**Talk notes: a minibinder on thioredoxin-like protein 4A from Nosema**

Our target is thioredoxin-like protein 4A from the parasite Nosema, possibly just one domain of it.
Target sequence: MYYNPLTTIDDINNVVSSNSNTLVIIRIGDISDPLTVSFDELLFRIKNKISKFVKIYFCENIPEVVKGLGLSSSCLLIFYNNHLLEFNIENEIQNYIDFLFEDEEMIEILEECYEVGRKGKKIVKINIK

The binder is a minibinder of 78 residues, and we start from this version.
Starting binder sequence: MIKLEYKDEKEKAKEHIKALRFLLSPDDNGEPYFDQYPEEQKKNIKKRLKELAEEIEKVDPELAKEYKELLKELFKQN

The predicted pose of the binder on its target:
Amino acid sequence: MYYNPLTTIDDINNVVSSNSNTLVIIRIGDISDPLTVSFDELLFRIKNKISKFVKIYFCENIPEVVKGLGLSSSCLLIFYNNHLLEFNIENEIQNYIDFLFEDEEMIEILEECYEVGRKGKKIVKINIK
Amino acid sequence: MIKLEYKDEKEKAKEHIKALRFLLSPDDNGEPYFDQYPEEQKKNIKKRLKELAEEIEKVDPELAKEYKELLKELFKQN
């Protein structure tokens, strides 16, 4: 069962700050983007494999967040101990995931996020096949 | 790398139909995935799905017919 939906930036800050030593995934999206449900489908499929070290929250588009992060689509934000993780994908840095990965790839990425965060680092390298 | 880039509005409408079919689908325990969202979120999703039906109608009436039949099924369960 997923937690209650987040609707404000204060909601995001509260859940991020209240979850220590675990990954926090914030799925940003509105149903008008089909990618929103695609992310939820992926997260539903893998939740039992990642529940030990990940908390998942759904969030609708919040104008300040969309504008502030330059979001053009539904995406995942991943935090660890109040730090928004960044992703190095083909030598480009972004602070969100707007790609659909296969189940096992996403699990591996989240395990790497956890290791990076535990070491106090902020950048996660993602290799695209 | 899978980024959803729609060739046109018709392809986007097809993706919306796939999304709605997933929401109607049961999990391993027989519970529809849509019912697993919190009640307040389900309310917002239903509202947005109704609005999308009108958008899809403007793009392709046959796809809209398929979408509306799925939407009717979703609302019957809720």

Everything that follows, structures and outcomes alike, comes from computation: nobody has yet tested any of these effects at the bench.

Let's walk across the site. The target offers a greasy helical face, P34, L35, V37 and F44, with the acids D40 and E41 set among those residues. Beside it lie loop residues I31 and S32, then P5 and the strand residue F58, and further off a patch made of F99, L100 and I128. The binder meets this with four stretches. Its first residues run along the target's L100 patch, where K3 forms a salt bridge with target D98. Its helix 1 lays F22 and L23 over target V37, and F22 also reaches E41 and F44. Its loop from Y33 to P38 covers target F44, D40, F58 and P5. Its helix 2 faces target I31 and S32. Each variant below is built on the current lead and judged against it, so try guessing each result as we go.

1. We begin on helix 2 of the binder with R48K. In the starting design, R48 forms a salt bridge with target D30. The mutation is predicted to be harmless, with no real change in either direction, and the starting design remains the current lead. K48 keeps the salt bridge to D30 and also rests against D30 and I31, while the neighbouring L49 loses its contact with I31. The likely reason is simple: lysine carries the same positive charge, and here the charge seems to be what counts.

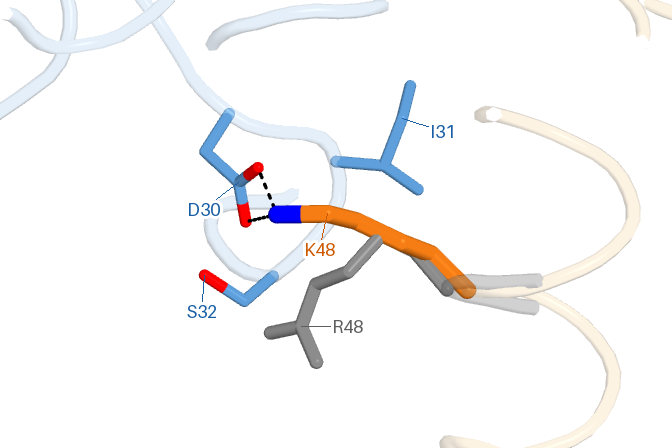
Close-up of R48K, with the old side chain gray, the new one orange, and target residues D30, I31 and S32 blue. Dashes in these pictures mark polar contacts in a single prediction; the text follows the consensus of the predictions, so the two can differ.

2. Next comes a double variant in the binder's first strand-like stretch of loop, I2Y/L4F. I2 holds target L100 through a backbone-to-backbone hydrogen bond, and L4 sits against target L35 and L100. As a predicted binder, this variant is on a par with the lead, which therefore stays. Y2 keeps the backbone bond, F4 is only loosely near L35, and the binder's Y6 gains a hydrogen bond to target D33. A bond made by the backbone can survive a change of side chain, which probably helps explain the tolerance at position 2. The two mutations came together, so neither can be judged alone.

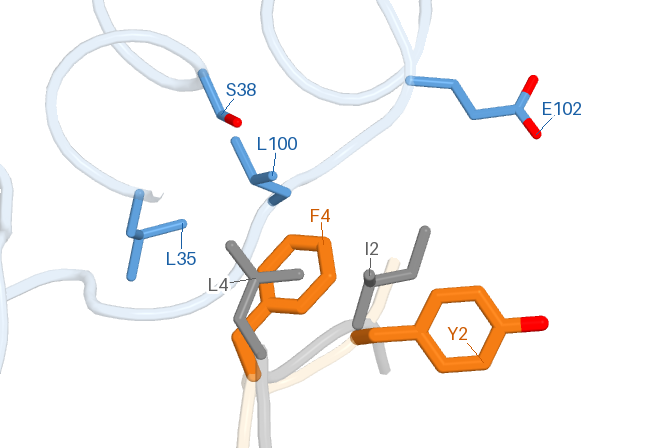
Close-up of I2Y/L4F, with target residues L35, S38, L100 and E102.

3. Now the binder's loop, with Q36Y. Q36 lies against target F44. This variant is a better predicted binder, and it becomes the current lead. Y36 still meets F44 and now also touches target M1 and Y3. Around it the contacts shift: A19 reaches P34 and Y37 reaches I31, while Y6 and K12 let go of P34 and H16 lets go of S32. The likely gain is that a large aromatic side chain covers more of this greasy, aromatic-rich surface than glutamine does.

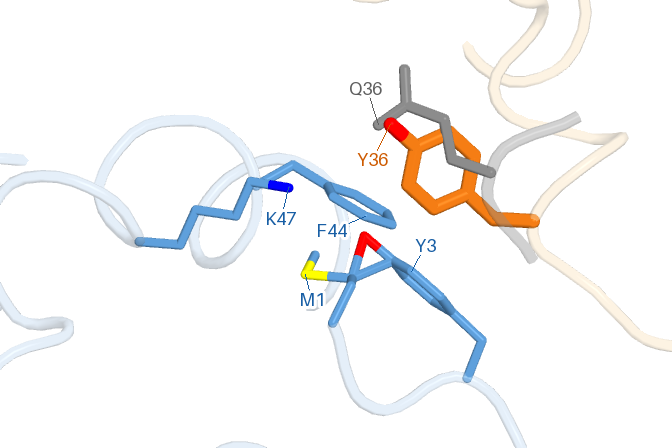
Close-up of Q36Y, with target residues M1, Y3, F44 and K47.

4. Staying in that loop, we try Y33I/P38F. Y33 rests on target F44, and P38 on target P5. The variant is a much poorer predicted binder, so the Q36Y design stays in the lead. Yet I33 still touches F44, and F38 touches both N4 and P5. Elsewhere F22 gains D40 and L23 loses V37. These contacts don't account for so large a drop, and the pair can't tell us which mutation is to blame.

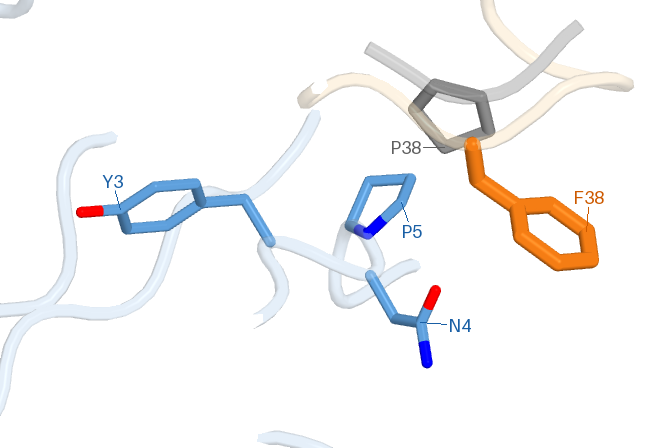
Close-up of P38F, with target residues Y3, N4 and P5.

5. Back to helix 2 for L49F. In the current lead, L49 sits against target S32. The mutation is predicted to be harmful, plainly though not drastically, and the lead is unchanged. F49 makes only loose contact with I31, S32 and V37. Y6 and K12 return to P34, and Y6 gains a hydrogen bond to the backbone of L35, but A19 loses P34, F22 loses V37 and Y37 loses I31. Perhaps the bulkier ring doesn't fit here without disturbing its neighbours.

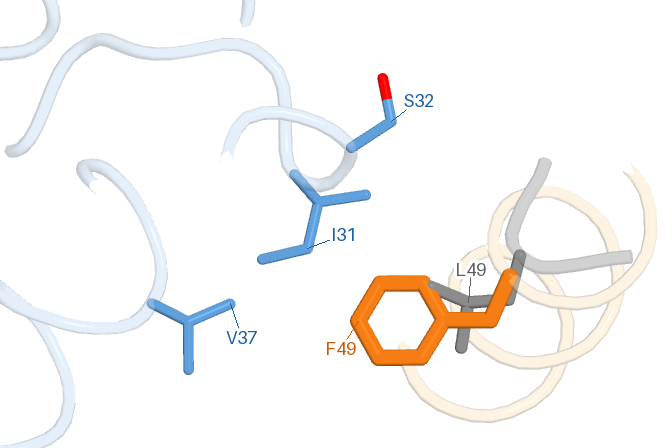
Close-up of L49F, the old binder laid onto the new pose, with target residues I31, S32 and V37.

6. On helix 1, we change two neighbours at once, F22N/L23V. F22 covers target V37, E41 and F44, and L23 also lies on V37. This is a much poorer predicted binder, and the lead holds. The model no longer places the binder on the target with any confidence, so there are no new contacts to read. A likely factor is that asparagine is polar and smaller than phenylalanine, a poor match for V37 and F44. How much the L23V half adds remains open.

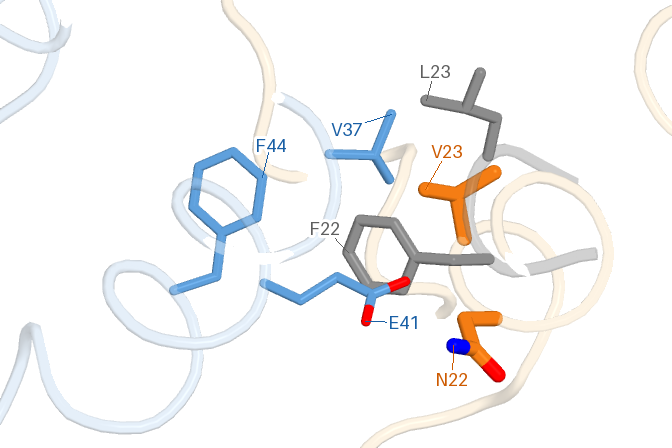
Close-up of F22N/L23V, with target residues V37, E41 and F44.

7. Helix 2 again, now I45A. I45 rests against target I31. The mutation is predicted to be helpful, and the new variant takes over as the current lead. A45 still touches I31, and no other contact changes. The contact list therefore doesn't explain the gain; it shows only that a much smaller side chain can still meet I31.

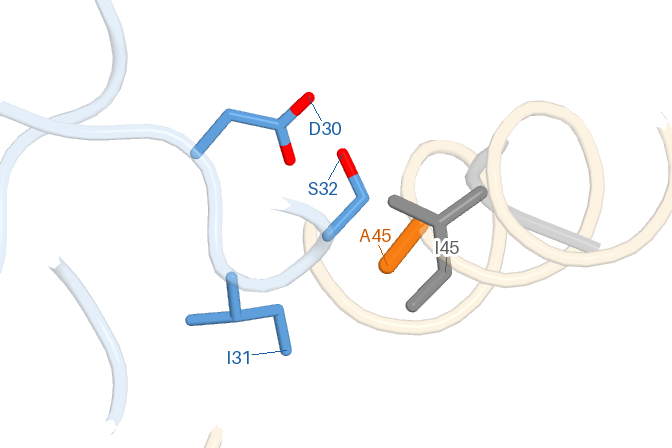
Close-up of I45A, with target residues D30, I31 and S32.

8. The next variant joins two distant positions, I2Y/Q41V. I2 offers its backbone bond to target L100, and Q41, on helix 2, lies against target E60. Together they make a better predicted binder, which becomes the current lead. Y2 keeps the backbone bond and now also rests its side chain on L100. V41 leaves E60 and settles against P5 and I31. Valine is nonpolar, so it plausibly suits those two greasy residues better than glutamine does. Still, the gain belongs to the pair, and I2Y brought no visible benefit when it came with L4F.

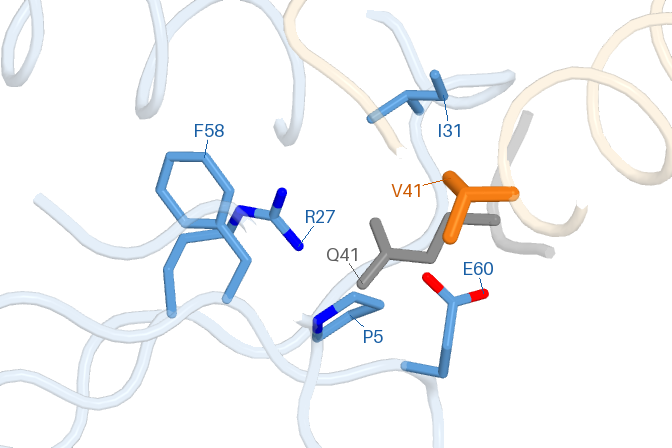
Close-up of Q41V, with target residues P5, R27, I31, F58 and E60.

9. We return to position 33 with a single mutation, Y33M. Y33 sits on target F44. The result is a poorer predicted binder, and the lead stays put. M33 still touches F44, but the binder's F22 loses its own contact with that residue. Methionine is greasy but not aromatic, so the likely loss is the aromatic ring facing F44.

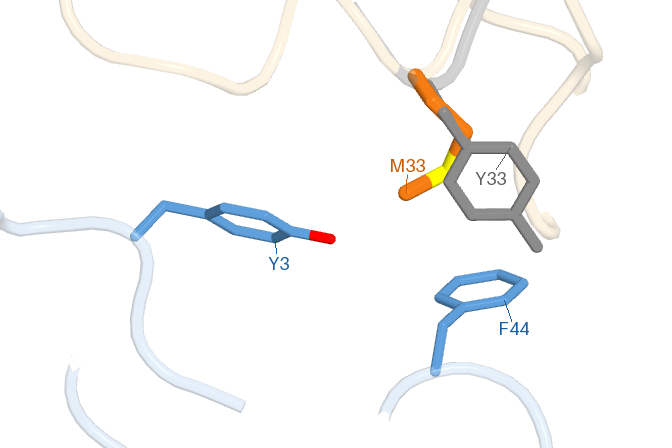
Close-up of Y33M, with target residues Y3 and F44.

10. Position 33 comes up once more, in Y6Q/Y33R. Y6 is only loosely near target P34, while Y33 rests on target F44. The pair is predicted to be very harmful, and the lead is kept. Q6 holds no lasting contact with the target. R33 swaps F44 for E41, with a salt bridge. Y37 gains Y3 and R48 gains a salt bridge to D30, but at the far end M1 loses its backbone hydrogen bond to E105, and Y2 loses both its backbone bond and its packing to L100. The new charge pairs apparently don't make up for what is lost, though the blame can't be divided between the two mutations.

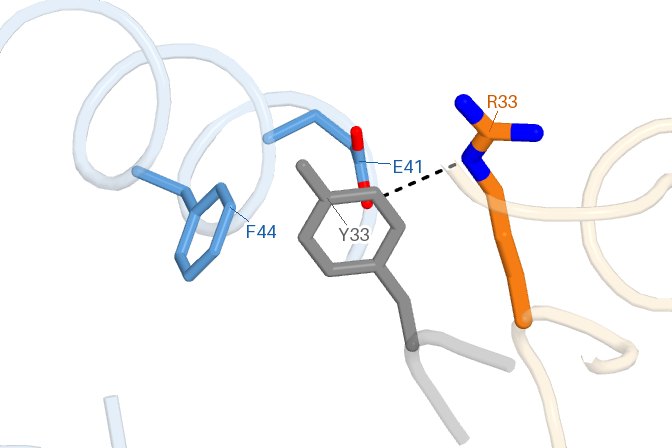
Close-up of Y33R, with target residues E41 and F44.

11. R48K returns, now on a changed background. In the current lead, R48 touches target S32 and no longer pairs with D30. The mutation is again predicted to be harmless, neither gain nor loss, and the lead stands. K48 touches D30 and S32 and regains the salt bridge to D30. That extra charge pair brings no visible benefit, perhaps because it lies in a polar spot where either basic residue serves.

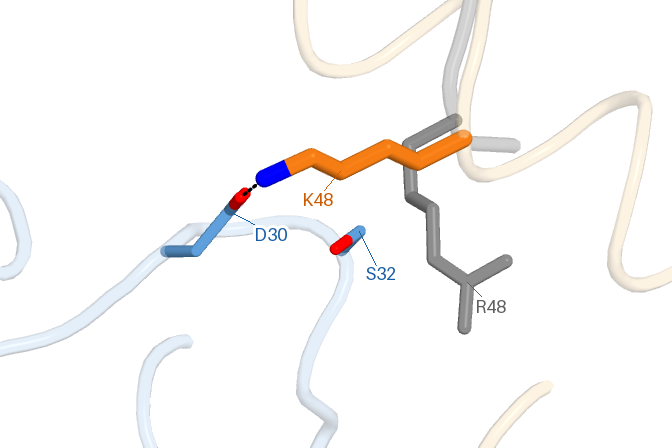
Close-up of R48K on the current lead, with target residues D30 and S32.

12. A small change on helix 1 follows, F22Y, which adds one hydroxyl group. F22 covers target V37, E41 and F44. This is a poorer predicted binder, and the lead doesn't change. Y22 keeps V37 and E41 but loses F44, and Y37 lets go of F58. The added polar group is probably unwelcome among these greasy neighbours.

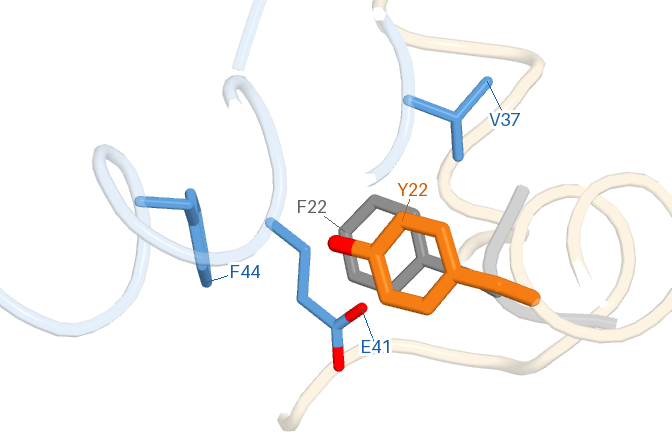
Close-up of F22Y, with target residues V37, E41 and F44.

13. E31K reverses a charge in the binder's loop, at a residue with no lasting contact with the target. It is predicted to be harmless, and the lead carries on as before. K31 also stays clear of the target. Small shifts occur elsewhere: P38 gains N4, R48 gains D30 with a salt bridge, and L4 loses P34. A side chain this far from the surface probably has little to say about binding.

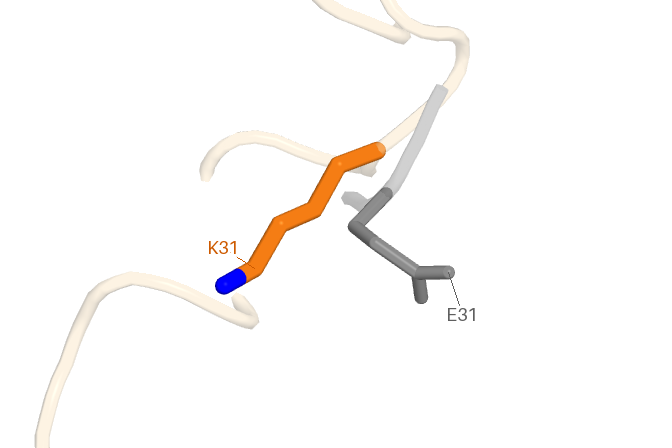
Close-up of E31K, where no target residue is close enough to be drawn.

14. D28E/P38S pairs another loop residue that doesn't touch the target with P38, which rests on target P5. The variant matches the lead as a predicted binder and doesn't replace it. E28 remains free of the target, and S38 is only loosely near Y3, N4 and P5. P38's contact with P5 thus seems to be worth little, at least in this pairing.

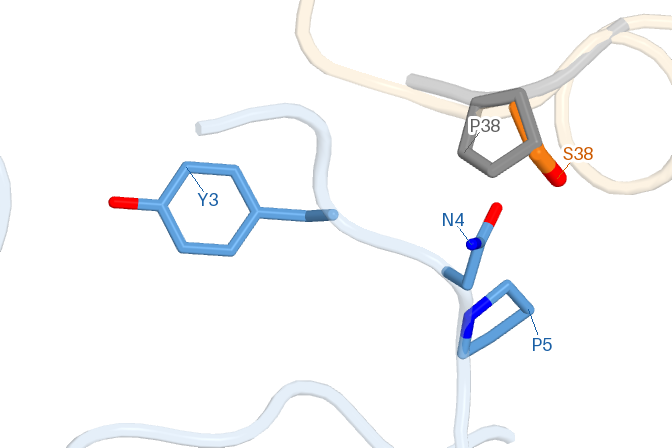
Close-up of P38S, with target residues Y3, N4 and P5.

15. Near the end of helix 2 we try L52I. L52 only grazes target S32. The mutation is predicted to make no difference, and the lead remains. I52 grazes S32 in the same way. The two side chains are equal in size and greasiness, and the contact is slight to begin with.

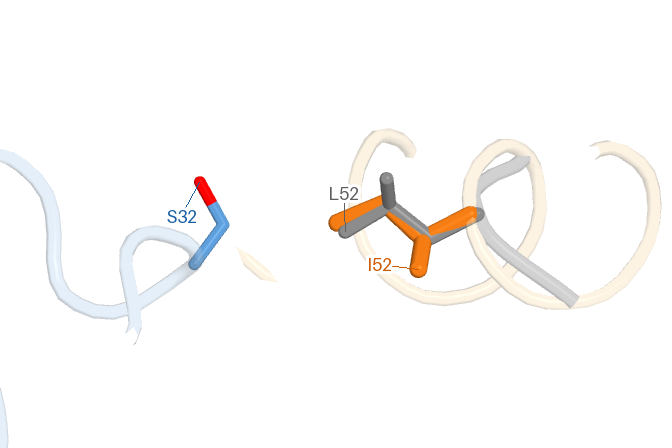
Close-up of L52I, with target residue S32.

16. L23M takes us back to helix 1. L23 lies on target V37. This variant is a poorer predicted binder, and it isn't carried forward. M23 still touches V37 and no other contact changes, so the contacts don't explain the loss. Leucine is simply favored here over a similarly greasy side chain.

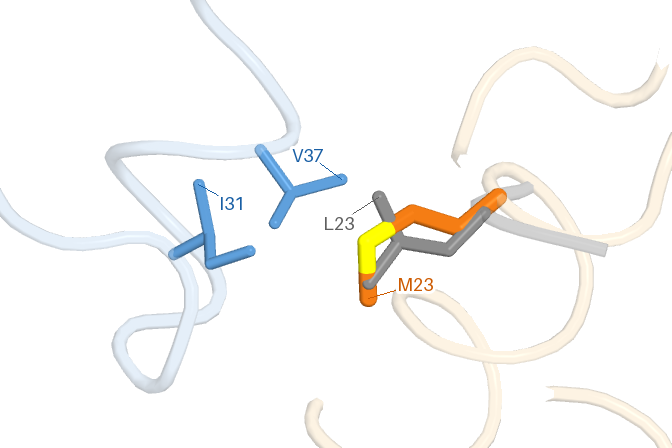
Close-up of L23M, with target residues I31 and V37.

The best design overall is therefore the lead set by I2Y/Q41V, which also carries Q36Y and I45A. It is a much better predicted binder than the starting design, and its modelled interface is confident.
Final binder sequence: MYKLEYKDEKEKAKEHIKALRFLLSPDDNGEPYFDYYPEEVKKNAKKRLKELAEEIEKVDPELAKEYKELLKELFKQN

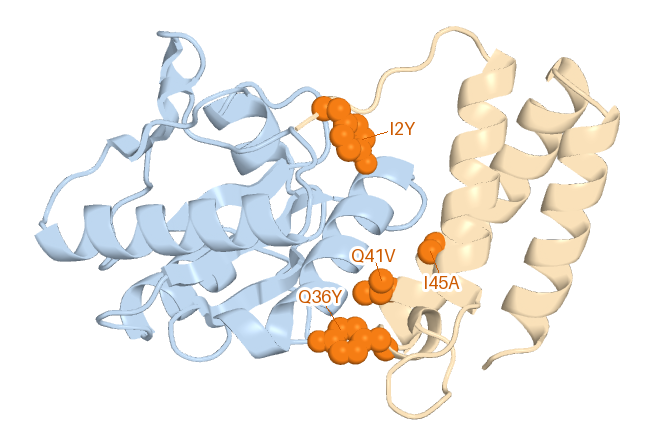
The whole final complex, with the target pale blue, the binder pale orange, and the side chains that differ from the start shown as orange spheres.

So what does this target want from a binder, as far as the predictions go? First, a greasy helix over V37 and F44. They favor phenylalanine at position 22, where even one added hydroxyl costs something, and leucine at 23. Second, aromatic residues around F44: tyrosine at 36 helps, and tyrosine at 33 is worth keeping, since methionine alone is poorer and both pairs that replace it fall far behind. In the final model, Y36 also bonds to the backbone of the target's Y2, and Y37 bonds to D40.

Third, small or modest greasy side chains where helix 2 meets I31 and P5. Alanine at 45 is favored on its own, valine at 41 only as part of a pair, and phenylalanine at 49 is too much. Fourth, a first stretch whose backbone holds L100, with tyrosine accepted at position 2. Position 48 takes arginine or lysine equally well, and 31 and 52 tolerate the changes tried. Above all, the predictions advise against putting polar or charged side chains where the binder covers V37 and F44.